Interviewer: The target is a GCN5-related N-acetyltransferase from Clostridia: MSYIRLAKIEDVAIMSRIHALTWKEAYKGLIPQEYLNGISEDKWIKPFIDALSNKLHEAAIINNGETDAGCVCFGKSRDGEAGYGKIISIYVLPAYWSTRQGYELMNFALNRLKKQNFDYCHLWVLEGNTRALNFYERYGFRSDNKVRIINIVGVNLRELRYSIKL

The starting nanobody, numbered sequentially along its chain, is: QLQLVESGGGLVQAGGSLRLSCTASGRFDAMGWFRQGPGKEREFVALIQVGGGYTYYADSVKGRFTISRDNAKNTLYLQMNSLKSEDTAVYYCAALVLNRRRNKSTIYWGKGTRVTVSS

Folding the sequences together gives this model.
Amino acid sequence: MSYIRLAKIEDVAIMSRIHALTWKEAYKGLIPQEYLNGISEDKWIKPFIDALSNKLHEAAIINNGETDAGCVCFGKSRDGEAGYGKIISIYVLPAYWSTRQGYELMNFALNRLKKQNFDYCHLWVLEGNTRALNFYERYGFRSDNKVRIINIVGVNLRELRYSIKL
Amino acid sequence: QLQLVESGGGLVQAGGSLRLSCTASGRFDAMGWFRQGPGKEREFVALIQVGGGYTYYADSVKGRFTISRDNAKNTLYLQMNSLKSEDTAVYYCAALVLNRRRNKSTIYWGKGTRVTVSS
Repeated sequence: MSYIRLAKIEDVAIMSRIHALTWKEAYKGLIPQEYLNGISEDKWIKPFIDALSNKLHEAAIINNGETDAGCVCFGKSRDGEAGYGKIISIYVLPAYWSTRQGYELMNFALNRLKKQNFDYCHLWVLEGNTRALNFYERYGFRSDNKVRIINIVGVNLRELRYSIKL
Repeated sequence: QLQLVESGGGLVQAGGSLRLSCTASGRFDAMGWFRQGPGKEREFVALIQVGGGYTYYADSVKGRFTISRDNAKNTLYLQMNSLKSEDTAVYYCAALVLNRRRNKSTIYWGKGTRVTVSS
């Protein structure tokens, strides 16, 4: 039986491991392979300590009965649009793709943002990440026609913004 | 079972120093210190990873507190310098064990040691 909990500081190592393991599979062919090969399991520990200690955003973890299988990071959008929440990241370990766990995490995050009186929520998705795009569209997100450029190890990549009404 | 025993708490004047110790049994992936002040939730202070020795600090203690570990004695330390009244709290030793097969972590807590910083 799956359950979701809000993340605490003691969870930052498992959150970082979920991110590291999932990035290596989710971004094959999209992000340079040498960058992905170099991702350590502890890469996100410091950012998560900072975020949770300073309440910059929230996070939640889904446990599928035995395994912490995924996490979602979310909060007030800092992209300059009032009334918006943001899904900062959402990852499920590759072994549990094509399950309800990603949907359950998203539902938890969006419901929590709605209770915090946000009217909309947006997220950024890497152009070409077909699995993520299909998931967001099936959930109900639609493109809002914003694009940004991110740089990873000297490579410029395009991210698309998608939004949903809460 | 797994036990964590803190010591070294006490009363100290503002600007002073104190060193906390935590003796642990068993193996861990990380160890750290948390604290709970009067009427507050338990908050993060510092963490050290057993492998590699990487350290992490809450912004409020950075530059004043130093976390370290003696592997031979399986003992965790927190050197607390330039103490302030807001550092008054019960300090808890914590140990983190990762079960990589289940991708799950468990945290174990000591019973705490009290630190009081007087003006």

Designer: All structures here are predictions, and effects on binding are judged from their computed interface scores rather than measured.

Interviewer: What does the binder swap R100G do in the first round?

Designer: It is inferior to the start by the score. R100 forms a salt bridge with target E41 and, despite their like charges, lies against target R17 with a backbone hydrogen bond. Glycine only grazes R17, and a new contact between binder L98 and target A13 apparently cannot compensate.

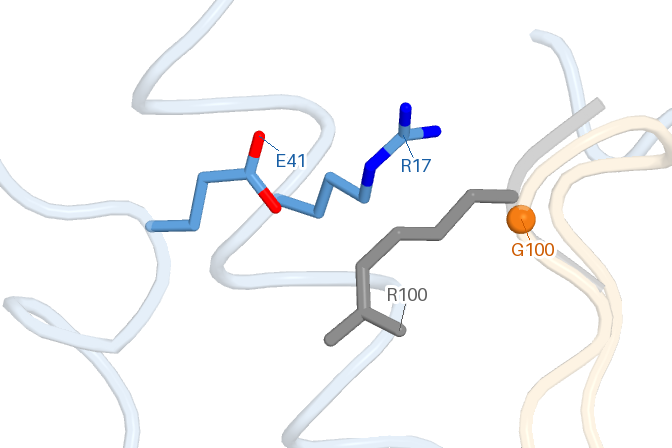
R100G beside target R17 and E41, with the old side chain gray, the new one orange and target residues blue. In every panel, a dashed line is a polar contact in that particular model; the discussion ignores those that don't recur across predictions.

Interviewer: And Y56A together with R100G?

Designer: The modelled interaction gets far weaker, with no reliable placement of the binder. Y56 normally rests on target I45, K46 and I49. Since R100G alone costs less, losing that aromatic cover probably adds to the damage.

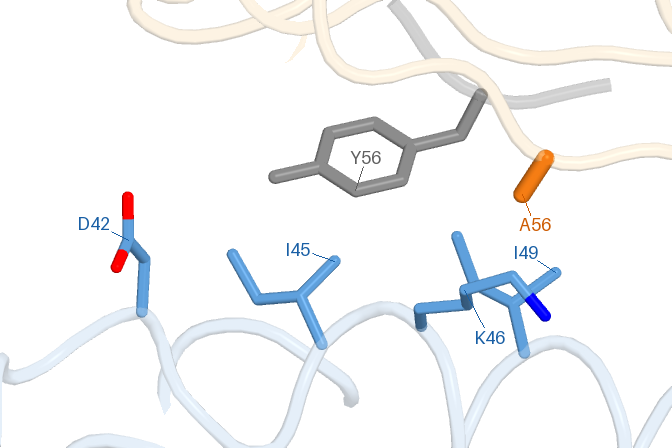
Y56A with target D42, I45, K46 and I49.

Interviewer: What about R102E with N103F?

Designer: By the score, the pair is far inferior to the baseline, still the starting design. R102 has a backbone hydrogen bond to target T67, while N103 hydrogen-bonds to target R17 and D68 and touches I14 and L93. The variant has no dependable pose, and neither swap can be singled out.

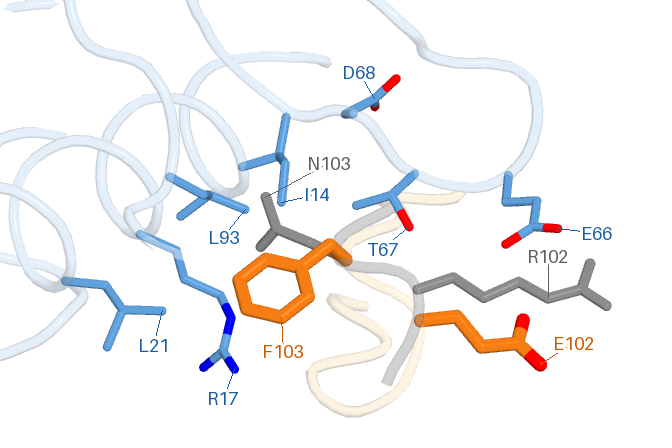
R102E and N103F near target R17, T67, D68 and L93.

Interviewer: How does R102T fare alone?

Designer: The modelled interaction weakens. Threonine keeps the backbone bond to target T67, and binder N103 gains contact with that residue, so the contacts don't explain the loss.

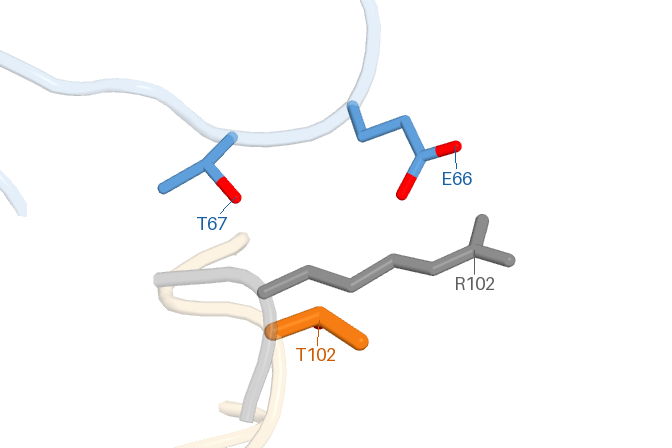
R102T beside target E66 and T67.

Interviewer: And N103T alone?

Designer: The score is about level, so the baseline stays. Threonine keeps the backbone pairing with target D68 and meets T67, but gives up asparagine's other contacts. Binder R102 takes over target R17 from binder R100, a rearrangement that may offset those losses.

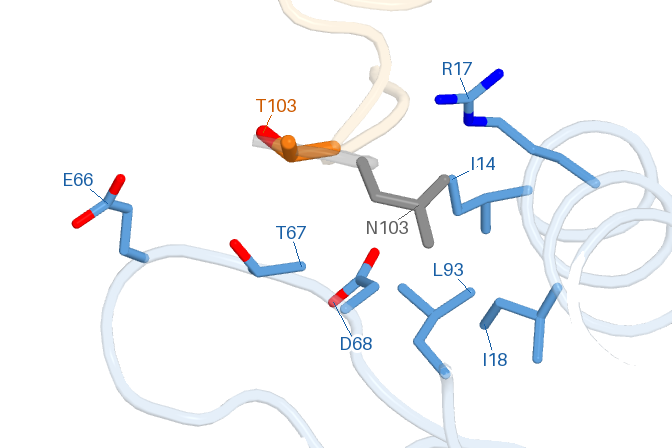
N103T among target I14, R17, T67, D68 and L93.

Interviewer: What happens with K104S?

Designer: The modelled interaction is essentially unchanged. Lysine only skims target I14, N63, E66 and D68, and serine is similarly detached, so there seems little to lose or gain.

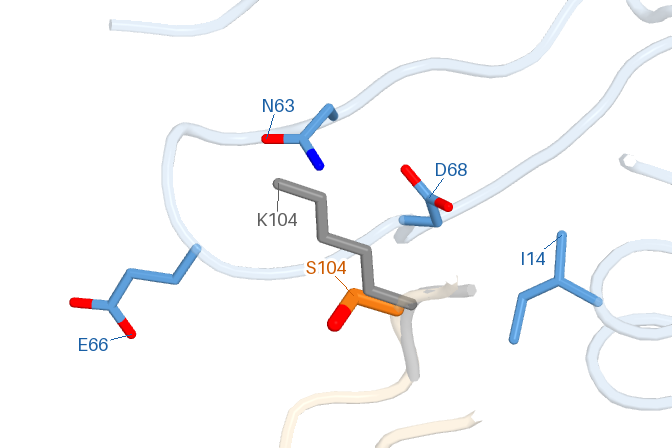
K104S near target I14, N63, E66 and D68.

Interviewer: How about its neighbour, with S105I?

Designer: That is inferior by the score. Serine sits at the fringe of target E10, D11, I14 and D68. A branched, nonpolar side chain may fit poorly in this largely acidic spot, although the variant's pose is too uncertain to tell.

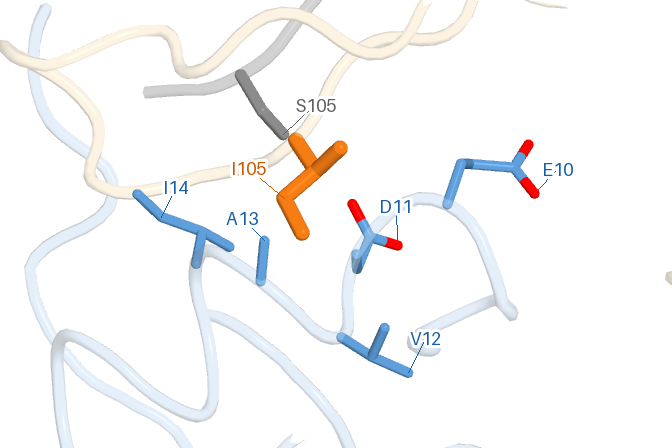
S105I laid onto the earlier design's pose, near target E10, D11 and I14.

Interviewer: What does R100Y give?

Designer: A weaker modelled interaction. Tyrosine retains the packing and backbone bond with target R17, and binder L98 again reaches target A13, but the salt bridge to target E41 disappears. Glycine loses it too, suggesting that the charge pair matters.

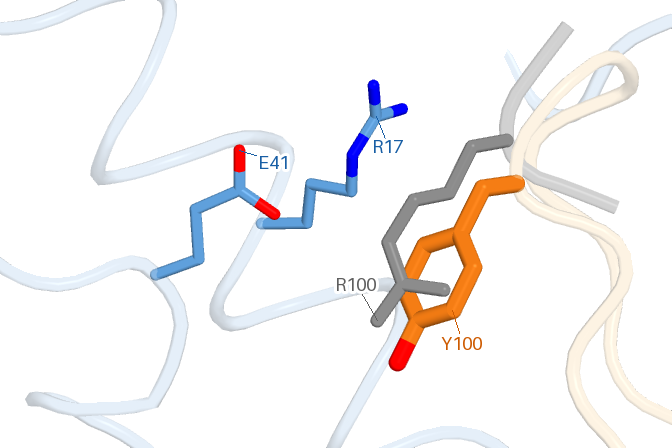
R100Y with target R17 and E41.

Interviewer: The next round combines L96G and N103D. What follows?

Designer: The design is far inferior by the score, and no convincing complex emerges. L96 only brushes target E10, but glycine could loosen the binder's loop, while aspartate would put negative charge near target D68. Either swap could be responsible.

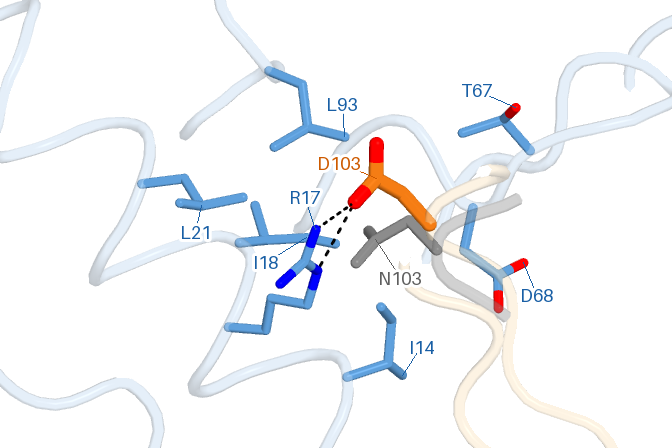
N103D near target R17, T67, D68 and L93.

Interviewer: And K104T?

Designer: The modelled interaction gets stronger, making this the new baseline. Unlike the loosely placed lysine, threonine settles against target T67. Binder L98, R102 and S105 also gain packing with target A13, E66 and I14, respectively. Serine brings no benefit here, so threonine's extra methyl group may help seat the loop.

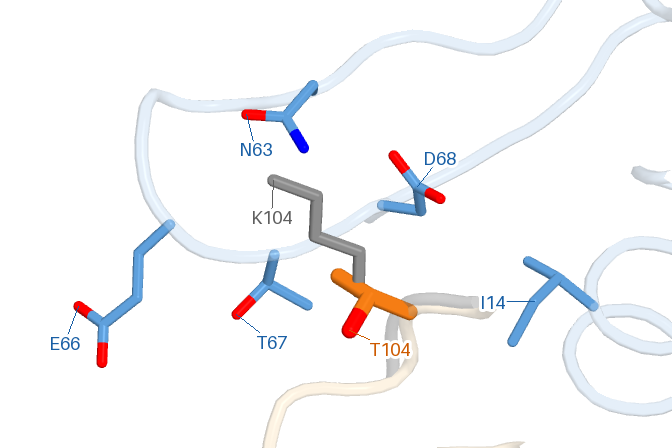
K104T beside target I14, E66, T67 and D68.

Interviewer: On that baseline, what do N103T and S105T do together?

Designer: They are far inferior by the score. N103's bonds to target R17 and D68 and S105's contact with target I14 give way to an uncertain pose. N103T alone is neutral on the earlier baseline, which casts suspicion on S105T or on the combination with binder T104.

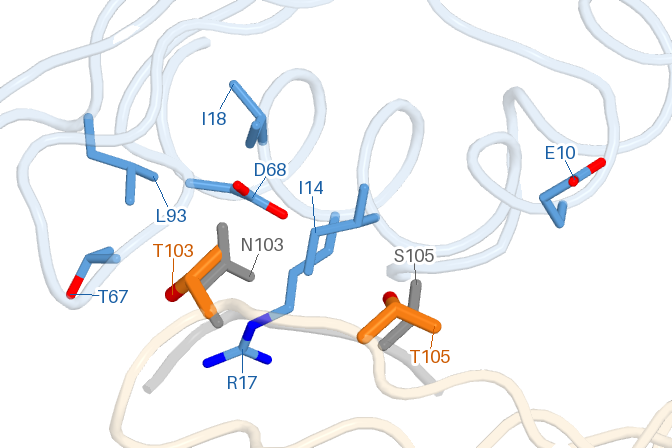
N103T and S105T with target E10, I14, R17 and D68.

Interviewer: What about Q49L plus L96I?

Designer: This pair is superior by the score, and both swaps carry forward. Binder position 49 trades a hydrogen bond with target D42 for nonpolar contact with target I45. I96 presses against target E10, which leucine hardly reaches, though binder N103 loses its backbone pairing with target D68. Closer packing plausibly explains the gain, but the credit can't be divided.

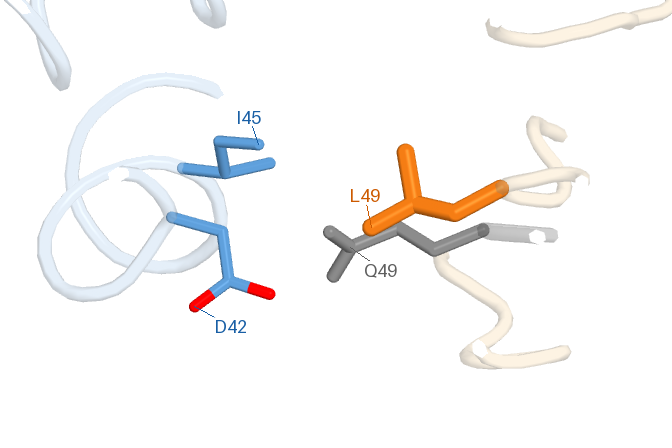
Q49L beside target D42 and I45.

Interviewer: How does S105Y compare?

Designer: It roughly ties by the score, so serine stays. Tyrosine keeps contact with target I14, lies along E10 and D11, and exchanges a hydrogen bond to E10's backbone for one to D11. Binder F34 and W109 also reach target E10, yet the added contacts bring no predicted advantage.

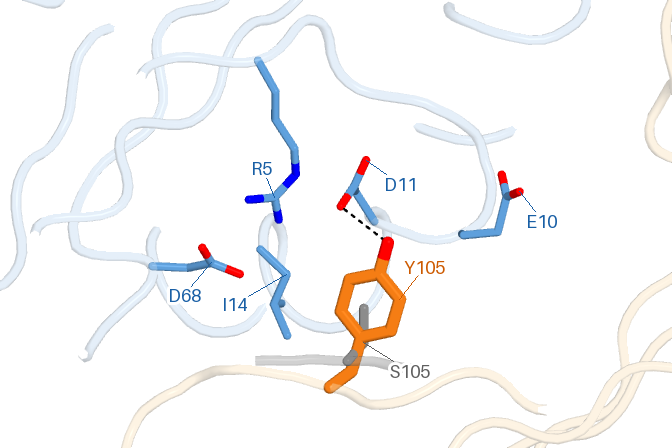
S105Y near target E10, D11 and I14.

Interviewer: And I107T?

Designer: The modelled interaction strengthens, and the swap joins the baseline. Both side chains touch target E10, but a smaller, polar one may suit that acidic neighbour better. Binder W109 now meets E10 too, while binder N103 recovers its backbone pairing with target D68 and leaves target I14.

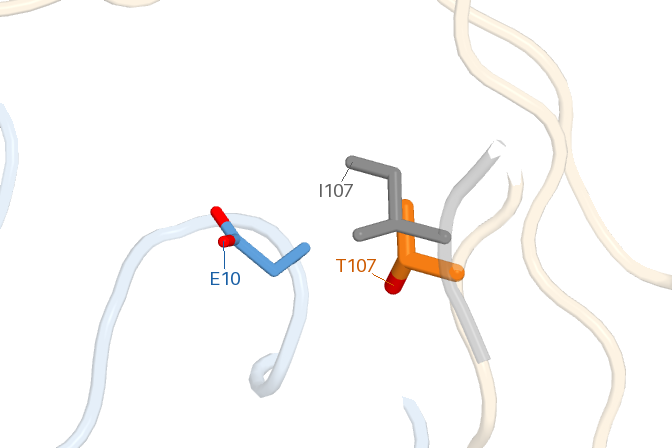
I107T beside target E10.

Interviewer: What comes of L49E with Y56P?

Designer: It is inferior to the new baseline by the score. Glutamate loses target I45 and puts a like charge beside target D42. Proline retains only target I49 of tyrosine's partners. Binder L47 and Y54 pick up target I49 and K46, respectively, but apparently not enough. Both swaps could contribute.

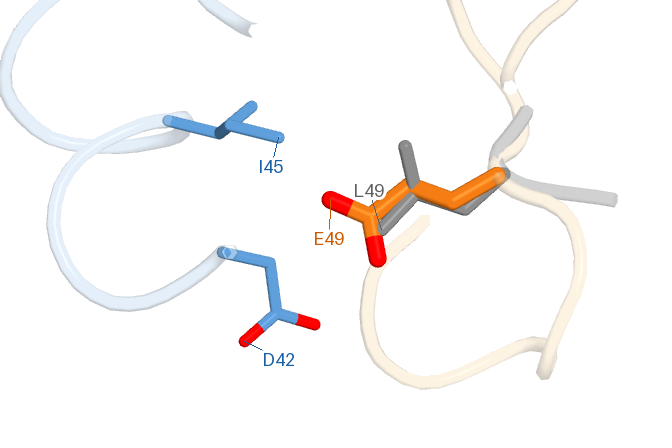
L49E with target D42 and I45.

Interviewer: What does T107R do?

Designer: The modelled interaction becomes much weaker. Arginine still touches target E10 and adds a salt bridge to D11, but it approaches the positive target R5, and binder W109 loses E10. Repulsion and bulk may outweigh the new bridge.

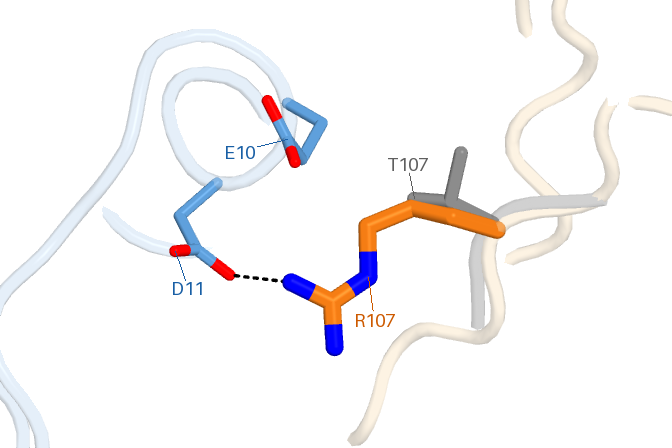
T107R near target E10 and D11.

Interviewer: And L98W?

Designer: It is far inferior by the score. Tryptophan covers target A13 and I14 as leucine does, and binder N103 regains I14. However, binder L49 loses target D42 and I45, and binder R102 loses its bond to target T67. The large ring probably shifts the binder, disturbing distant contacts.

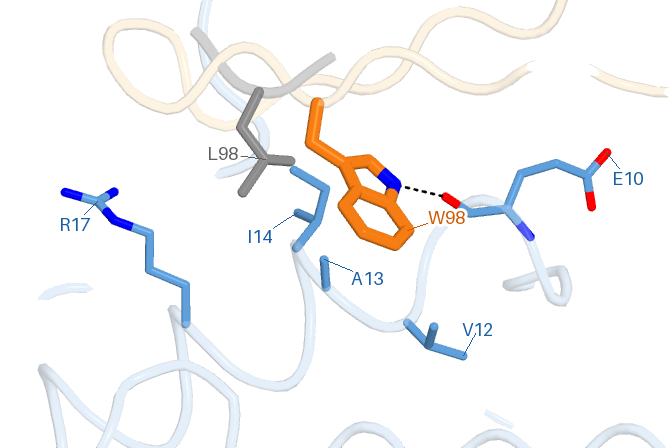
L98W among target E10, A13, I14 and R17.

Interviewer: How do N103Y and S105Y fare together?

Designer: The modelled interaction is far weaker, with no trustworthy pose. In the baseline, N103 bonds to target R17 and D68, and S105 touches target I14. S105Y alone is tolerated earlier, so replacing asparagine with a bulky ring is the likelier cause, though this round doesn't isolate it.

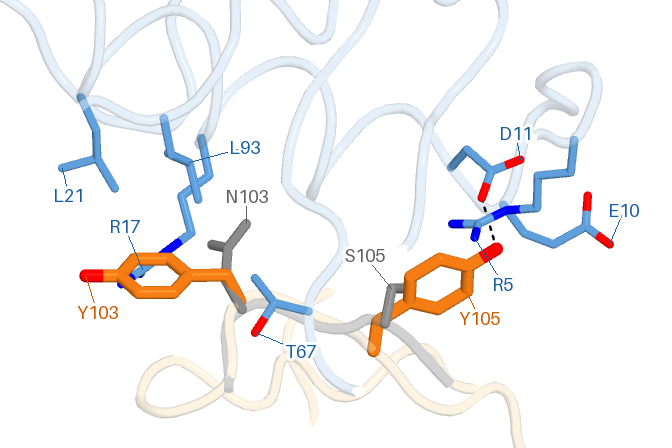
N103Y and S105Y with target E10, D11, R17, T67 and L93.

Interviewer: Which design comes out best overall?

Designer: The one carrying Q49L, L96I, K104T and I107T, which is far superior to the start by the score and has a confidently predicted interface: QLQLVESGGGLVQAGGSLRLSCTASGRFDAMGWFRQGPGKEREFVALILVGGGYTYYADSVKGRFTISRDNAKNTLYLQMNSLKSEDTAVYYCAAIVLNRRRNTSTTYWGKGTRVTVSS

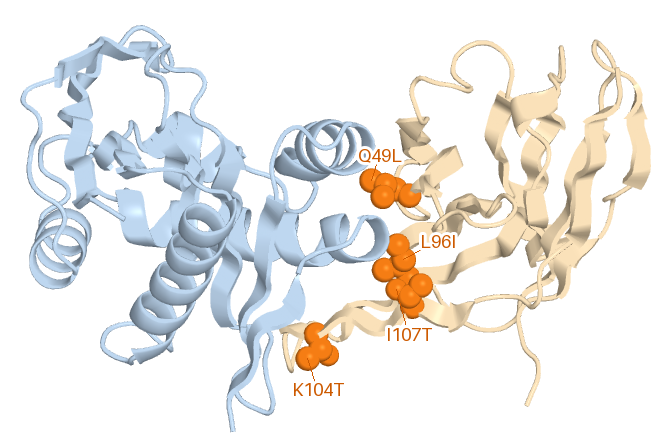
The whole final complex, with the target pale blue, the binder pale orange and side chains that differ from the start as orange spheres.

Interviewer: So what does this target want from a binder?

Designer: The predictions favor nonpolar cover over its helices: binder F34 and F44 on target I9, Y56 across target I45, K46 and I49, and L98 on target A13 and I14. Binder L49 and I96, favored as a pair, extend that packing.

They also favor specific polar partners: binder R100 bridging to target E41, and N103 bonding to target R17 and D68, although threonine at 103 is tolerated in the starting design. Threonine suits binder 104 against target T67 and 107 against target E10. Arginine is preferred to threonine at 102, and serine suffices at 105.

They argue against removing the charge at binder 100, or placing tryptophan at 98, arginine at 107 or isoleucine at 105. Every paired swap involving binder 56 or 103 also fares poorly. An added contact or salt bridge is best judged by what happens to the rest of the predicted interface.